# Editing an antibody against ribosome-binding factor A

The target is ribosome-binding factor A from the Parcubacteria group.

Target sequence: MPSELRREKIENLLREELAKILDRDIEFPGRTIVTVTRVKSSVDGHYANAYVSILGADPAGALAALKKTIYHIQKSVNKKIRIRPVPRIAFKIDAEEFNRERVEKRIAVLKRKGEL

Starting antibody Fv, with heavy (H:) and light (L:) chains each numbered sequentially: VH: DVQLQESGPSLVKPSQTLSLTCSVTGDPVTSRSWSWIRKFPGNRLEYMGYVELDGKIYYNPSLKSRISITRDTSKNQYYLDLNSVTTEDTATYYCANLKGIYWGQGTLVTVSA VL: DIVLTQSPATLSVTPGNSVSLSCRASQSVNLLLHWYQQKSHESPRLLIKAASNRMSGIPSRFSGSGSGTDFTLSINSVETEDFGMYFCQQVYRNPSTFGGGTKLEIK

Co-folded model of the target and the binder:
Amino acid sequence: MPSELRREKIENLLREELAKILDRDIEFPGRTIVTVTRVKSSVDGHYANAYVSILGADPAGALAALKKTIYHIQKSVNKKIRIRPVPRIAFKIDAEEFNRERVEKRIAVLKRKGEL
Amino acid sequence: DVQLQESGPSLVKPSQTLSLTCSVTGDPVTSRSWSWIRKFPGNRLEYMGYVELDGKIYYNPSLKSRISITRDTSKNQYYLDLNSVTTEDTATYYCANLKGIYWGQGTLVTVSA
Amino acid sequence: DIVLTQSPATLSVTPGNSVSLSCRASQSVNLLLHWYQQKSHESPRLLIKAASNRMSGIPSRFSGSGSGTDFTLSINSVETEDFGMYFCQQVYRNPSTFGGGTKLEIK
């Protein structure tokens, strides 16, 4: 039975472990950087959303890389995390999507004008 | 875990082709994107090029099509060929994954007559 | 090519003191700048990715900040194992480029 404090500790542990796994094991397109920003687990501990920030030229390629490798990522979490149940991980874009989309639209305008 | 090791000649004559091998252990060579980086005397680093896990290649234009990067999945290696070298190509050559997390130890290649 | 200018070229510090290293880009690289450490006879070690994201295993005394053209690597309470070369790298546009480095040495 997780308390709010226990859930927060588990979320921080997952964030750190997922960051290690992504850094060490997952290859993203060359100018695209993926960072795990926060993790939110379900109250029952069976599921966790890992939110990511994607920086660079190929966000779609980065998402594809996460999808292609999700089973490896989950296997690595299962080996490292000693709590039970081990949450099933799903990746989500961080809530900053509006700000990222606005920046991307500005970059596209500059590219059309030849300023990039 | 993933380990990289450069191998090849330490001395190459001008106008020849410099050929280096990076041996990869711990993962298939096709599972990551790999790069070559060199460090000149005086601590200047140059990003030479990379091959992505799907085989797509990028070369630094400064190398003027002298560069070739290839992979061999059966030997789990990737390679650097640099044609028509001059003394200006004297450097320590590193293989690394594209993200810059895993590096070989580096190999010094001297170009001289 | 995007030029990265690191300053100072050499920084002498007594262990225990804090330092800041500068990297300035000739045009905006957004947040797409990395910091590396390279000690004598070793390969580069990635410290900070994307301006401020400390890599796992890197001590918390290392931090990065900045965006656009102006970036800083800070080391709080320098330890003897921190001496060596520090390089910034932009990964915003190909070709990726590196700064000329800052040598951190004992005062």

All structures and outcomes here come from computation, and none has been measured by experiment.

## Round 1: H:L53T

The predicted binding call for H:L53T is a gain. This CDR-H2 position only grazes the target's E27, before and after (unprefixed residues always belong to the target). A small polar threonine may be a better neighbor for an acid than leucine is, but the contacts show no clear cause. The edit joins the parent sequence, the best design so far.

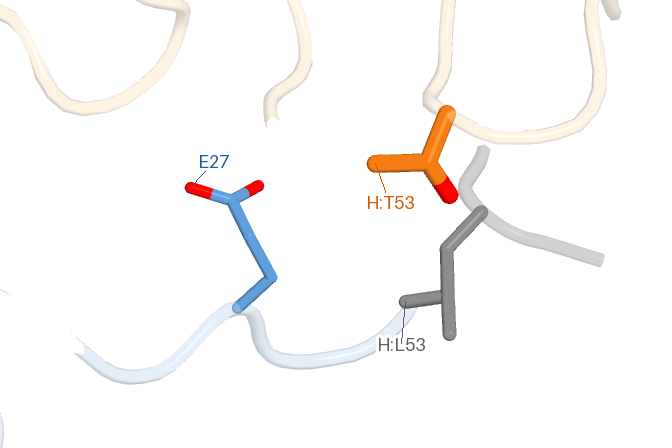
H:L53T beside E27, with the old side chain in gray, the new one in orange and target residues in blue. These views use one predicted model apiece and draw its polar contacts as dashes; some don't hold up in repeat predictions, and the text doesn't count them.

## Round 2: H:S33G, H:Y102N, L:K49P and L:S52N

These four edits are predicted to bind far more weakly than the parent sequence, and are dropped. The variant has no reliable modelled pose. In the parent, H:S33 makes a backbone hydrogen bond to E27, H:Y102 brushes R24, and L:S52 has no lasting contact.

The framework residue L:K49 forms a salt bridge with D23, rests against I33 and hydrogen-bonds to the V34 backbone. Proline can supply neither the charge nor the hydrogen bond, making it a suspect, though the blame cannot be separated.

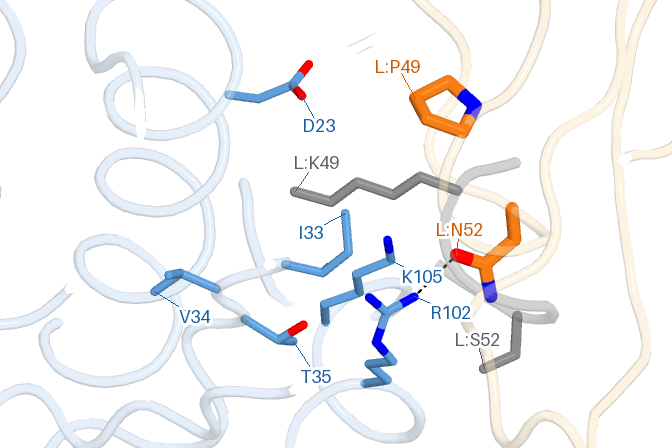
L:K49P and L:S52N with target residues D23, I33, V34, T35, R102 and K105.

## Round 3: L:L31I

L:L31I is flagged for a predicted affinity loss. Both side chains at this CDR-L1 position lie against L55, on a target strand, so the contacts don't explain the drop. Isoleucine branches closer to the backbone and may fit the spot less comfortably. Leucine stays.

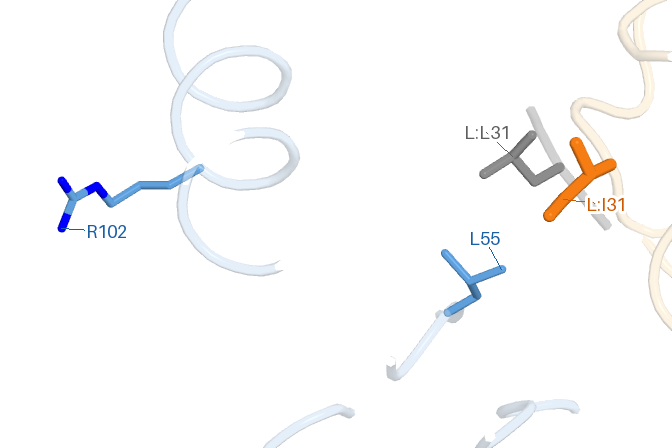
L:L31I with target residues L55 and R102.

## Round 4: L:S96D

For L:S96D, the computed call is a gain in binding. Serine in CDR-L3 hardly reaches R31, an arginine on a target loop, whereas aspartate forms a salt bridge with it. That charge pairing is the likely reason. H:L98 also settles against R31, and H:T53 against E27. The edit is carried forward.

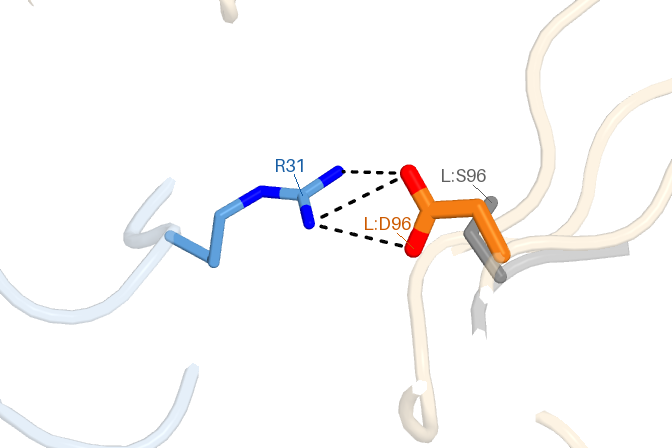
L:S96D beside the target's R31.

## Round 5: H:R32H and L:M55H

H:R32H with L:M55H vs. the parent sequence: predicted weaker. In CDR-H1, arginine's hydrogen bond to the R24 backbone gives way to histidine bonding with and leaning on E27. In CDR-L2, L:H55 keeps methionine's contact with D23 and adds a hydrogen bond.

Elsewhere, H:Y102 loses its packing with R24, and L:K49 lets go of I33 and the V34 backbone. The new bonds apparently don't make up for those lost, and neither edit is kept.

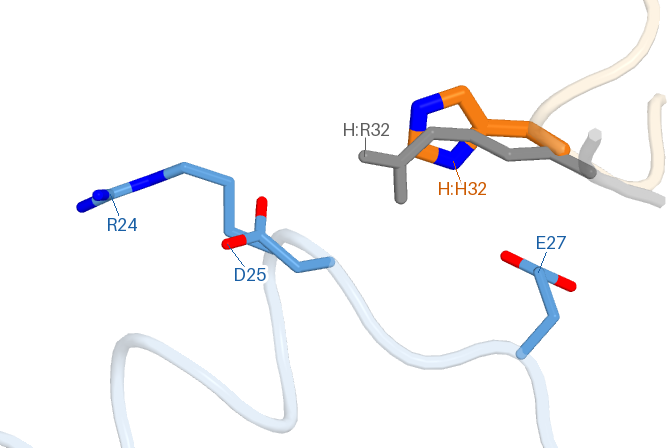
H:R32H with target residues R24, D25 and E27.

## Round 6: H:R32N

The modelled call for H:R32N is a loss of binding. Asparagine only skims R24 and E27, giving up the backbone hydrogen bond, and a new bond from L:N94 to R31 does not rescue it. Like histidine, it is shorter than arginine and lacks a dependable positive charge, which may matter near the acidic D25 and E27. Arginine remains.

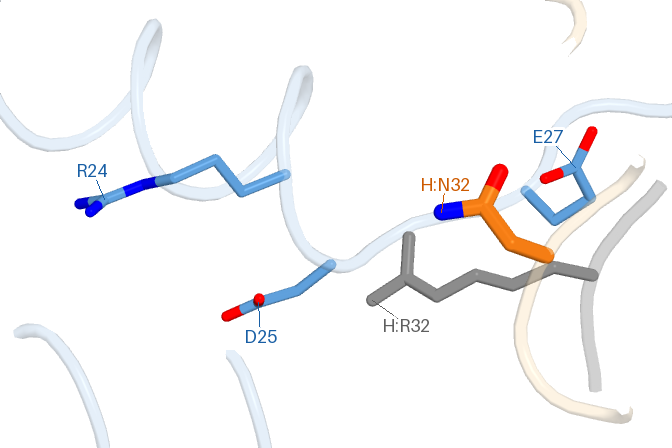
H:R32N with target residues R24, D25 and E27.

## Round 7: L:L31G, L:V91Y, L:N94Q and L:D96F

Against the parent sequence, this set is predicted to bind much more weakly, and is discarded. No trustworthy pose emerges. The edits remove the leucine that meets L55 and the aspartate that pairs with R31, while a bulky tyrosine replaces the valine lying against R31. L:N94 has no stable contact in the parent. Lost charge pairing, lost packing and crowding could all contribute.

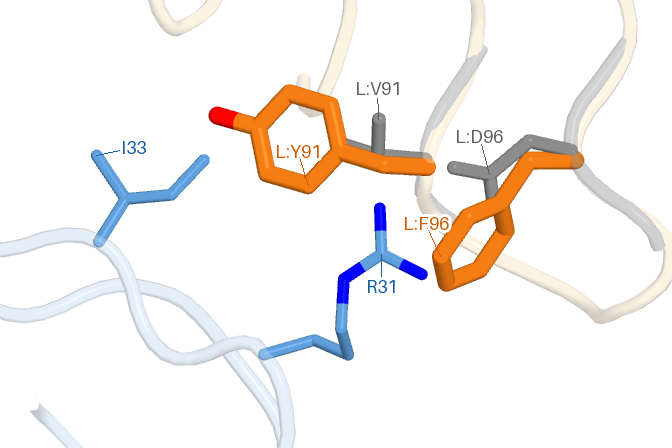
L:V91Y and L:D96F laid onto the earlier design's pose, with target residues R31 and I33.

## Round 8: H:L98Y and L:Y92K

The flag on H:L98Y with L:Y92K is a predicted affinity gain. In CDR-H3, leucine simply rests against R31, while tyrosine hydrogen-bonds to it. In CDR-L3, L:K92 just brushes R31, where the old tyrosine had no consistent contact. L:V91 also gains a backbone hydrogen bond to that arginine.

Fuller polar pairing around R31 is a plausible explanation, though neither edit can take the credit alone. Both enter the parent sequence.

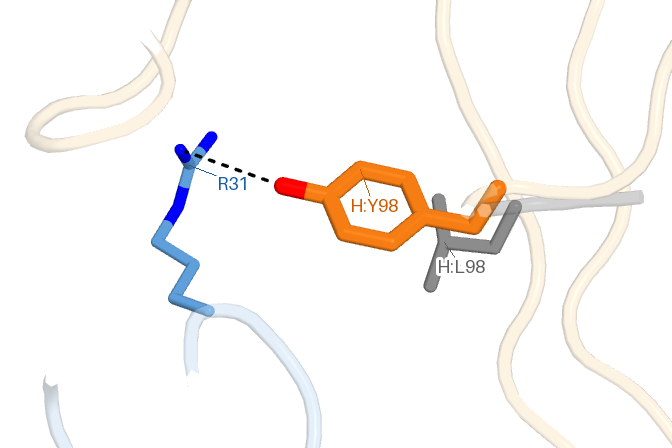
H:L98Y beside the target's R31.

## Round 9: H:Y102W and L:S56Y

The predicted binding call for H:Y102W with L:S56Y is about no change. Tryptophan in CDR-H3 lies against R24, which tyrosine only grazed, and L:Y56 in CDR-L2 meets K20 as serine did. Together, larger rings along this target helix bring no evident benefit, so the parent sequence stands.

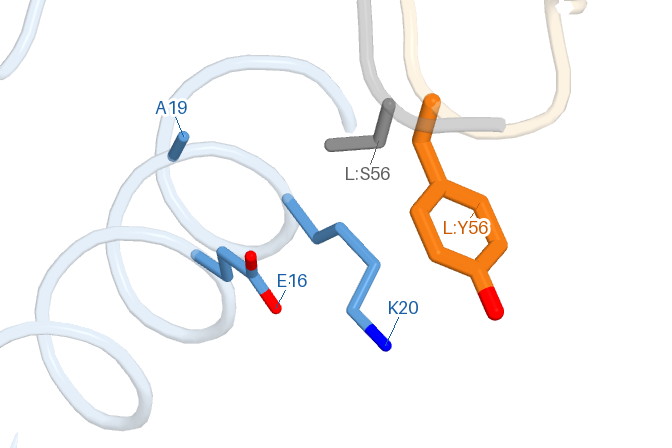
L:S56Y with target residues E16, A19 and K20.

## Round 10: H:Y98N

H:Y98N vs. the parent sequence: weaker in the prediction. Asparagine can form hydrogen bonds, but is probably too short to make tyrosine's bond to R31, and it finds no lasting partner. L:L32 also loses contact with L55, and L:H34 with I33, so the ring may help seat the wider interface. Tyrosine is retained.

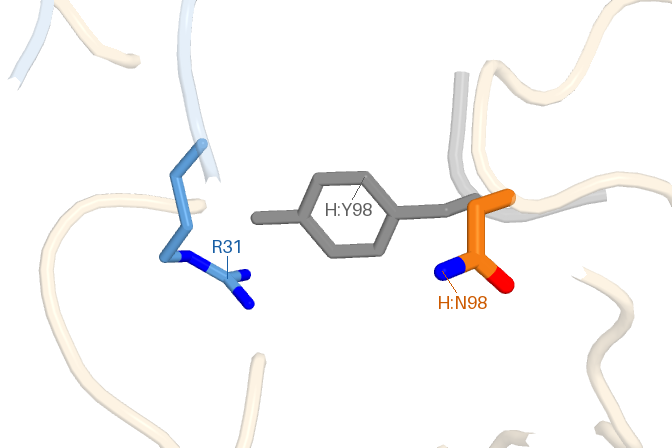
H:Y98N beside the target's R31.

## Round 11: L:L32F

L:L32F is flagged as leaving predicted affinity about the same. In CDR-L1, leucine touches I33, L55 and G56, and phenylalanine keeps I33 and L55. L:N53 gains a hydrogen bond to T35, while H:S33 loses one to E27 and L:H34 leaves I33. This hydrophobic patch seems to accept either side chain, and the edit is not adopted in this round.

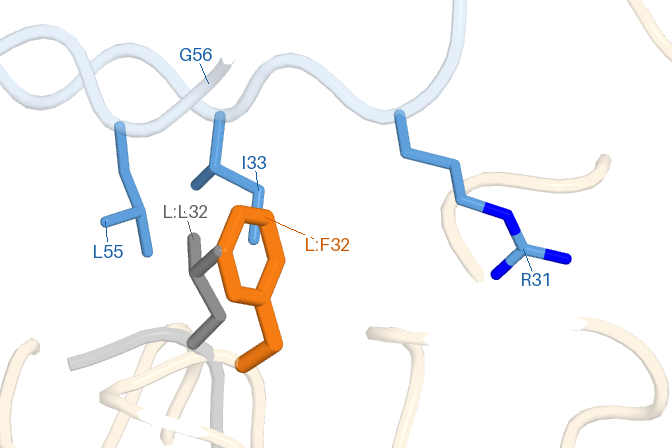
L:L32F with target residues R31, I33, L55 and G56.

## Round 12: L:K49I

The computed binding call for L:K49I is a loss. Isoleucine preserves lysine's packing with I33 and T35, and H:Y98 gains packing with R31. But the D23 salt bridge and the V34 backbone hydrogen bond both disappear. Nonpolar contact alone appears unable to replace lysine's charged tip, so L:K49 stays.

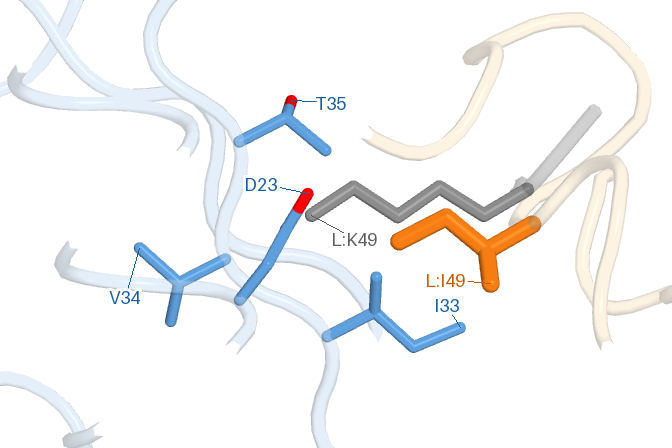
L:K49I with target residues D23, I33, V34 and T35.

## Round 13: L:N30G, L:L32F, L:N53V and L:S56I

Compared with the parent sequence, these four edits are predicted to bind more strongly, and all are carried forward. In CDR-L1, glycine gives up a glancing contact with K105, and phenylalanine again covers I33 and L55 but not G56. In CDR-L2, valine takes over asparagine's place against T35, and isoleucine extends serine's contact with K20 to E16 and A19.

H:R32 also gains packing with E27, while L:H34 leaves I33 and L:K49 leaves T35. More nonpolar contact from CDR-L2 may help. L:L32F made little difference alone, and the other edits are not isolated.

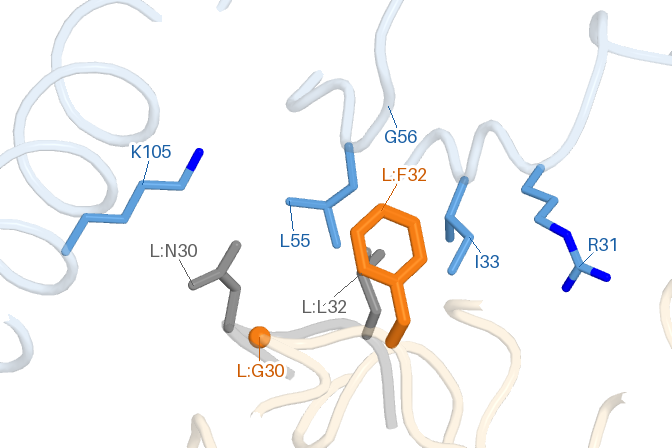
L:L32F and L:N30G with target residues R31, I33, L55, G56 and K105.

## Round 14: L:K49T

The flag on L:K49T is a large predicted affinity loss. Threonine keeps none of lysine's contacts with D23, I33 or V34, and on the heavy chain both H:R32 and H:S33 lose their hold on E27. Isoleucine at least kept nonpolar contact, while the smaller threonine apparently offers neither that nor the charge. The edit is rejected.

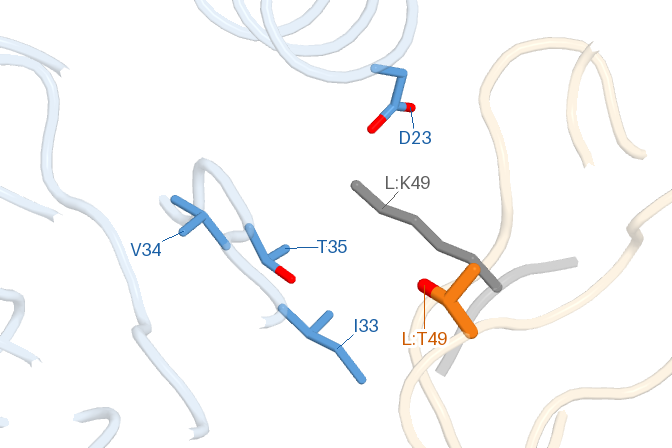
L:K49T with target residues D23, I33, V34 and T35.

## Round 15: L:I56V and L:R93L

For L:I56V with L:R93L, the modelled call is roughly unchanged binding. Valine keeps K20 but no longer reaches E16 or A19, and CDR-L3 position 93 only skims R31 as either arginine or leucine. Unless the edits offset each other, isoleucine's wider reach matters little, which cautions against crediting it for round 13. The parent sequence is unchanged.

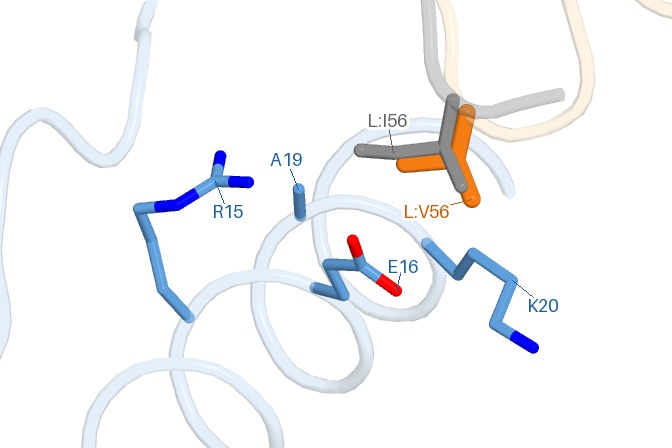
L:I56V with target residues R15, E16, A19 and K20.

## Round 16: H:R32K, L:L31I, L:K49E and L:N94R

This combination vs. the parent sequence: predicted far weaker, and not kept. The modelling yields no dependable pose. L:K49E puts a negative charge where lysine paired with D23, and L:N94R adds a positive one at a position that grazes R31, so both risk repulsion. H:R32K replaces the arginine contacting R24 and E27, and L:L31I, facing L55, already fared worse alone. Their shares cannot be untangled.

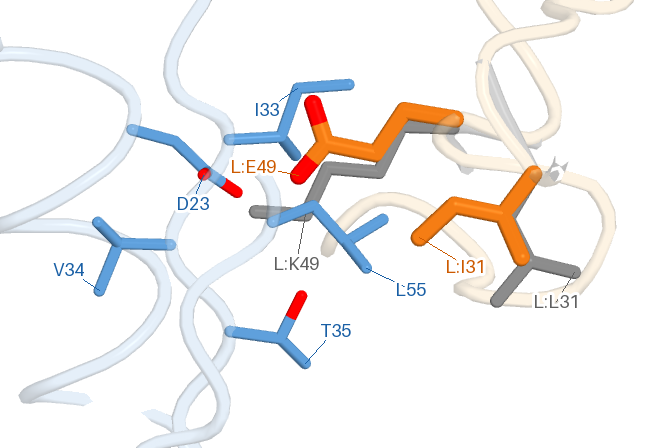
L:K49E and L:L31I laid onto the earlier design's pose, with target residues D23, I33, V34, T35 and L55.

## The final design

The best design is the one from round 13, carrying H:L53T, H:L98Y, L:N30G, L:L32F, L:N53V, L:S56I, L:Y92K and L:S96D. It is predicted to bind far better than the starting antibody, with a confidently modelled interface.

Final sequence: VH: DVQLQESGPSLVKPSQTLSLTCSVTGDPVTSRSWSWIRKFPGNRLEYMGYVETDGKIYYNPSLKSRISITRDTSKNQYYLDLNSVTTEDTATYYCANYKGIYWGQGTLVTVSA VL: DIVLTQSPATLSVTPGNSVSLSCRASQSVGLFLHWYQQKSHESPRLLIKAASVRMIGIPSRFSGSGSGTDFTLSINSVETEDFGMYFCQQVKRNPDTFGGGTKLEIK

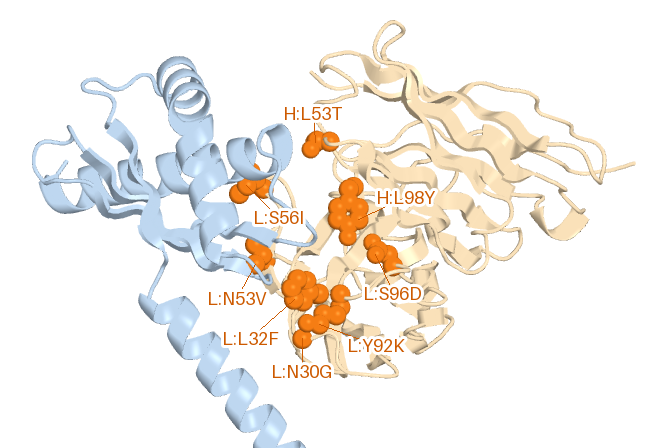
The whole final complex, with the target in pale blue, the binder in pale orange and side chains that differ from the start as orange spheres.

## What this target wants

The predictions favor a long, positive side chain at L:49, where lysine bridges D23 on the helix and the V34 backbone on the strand. Every design that replaces it fares worse. Nearby, H:K99 hydrogen-bonds to the backbones of L22, D23 and I26, H:I101 and L:M55 flank D23, and H:Y102 meets R24, though none of these is tested alone. Arginine is preferred at H:32, reaching the R24 backbone and E27, and threonine beats leucine at H:53.

Around R31, the predictions favor an acid at L:96 and a long hydrogen-bonding side chain, tyrosine, at H:98, supported by the L:V91 backbone. The strand surface of I33, T35 and L55 suits nonpolar partners: leucine at L:31, leucine or phenylalanine at L:32, and the small L:A50 and L:V53. L:56, beside K20, appears tolerant.

The changes to avoid are removing the charge at L:49, shortening H:32 or H:98 to asparagine, and swapping L:L31 for isoleucine. Placing like charges beside D23 or R31 also looks risky, although that evidence comes only from combined edits.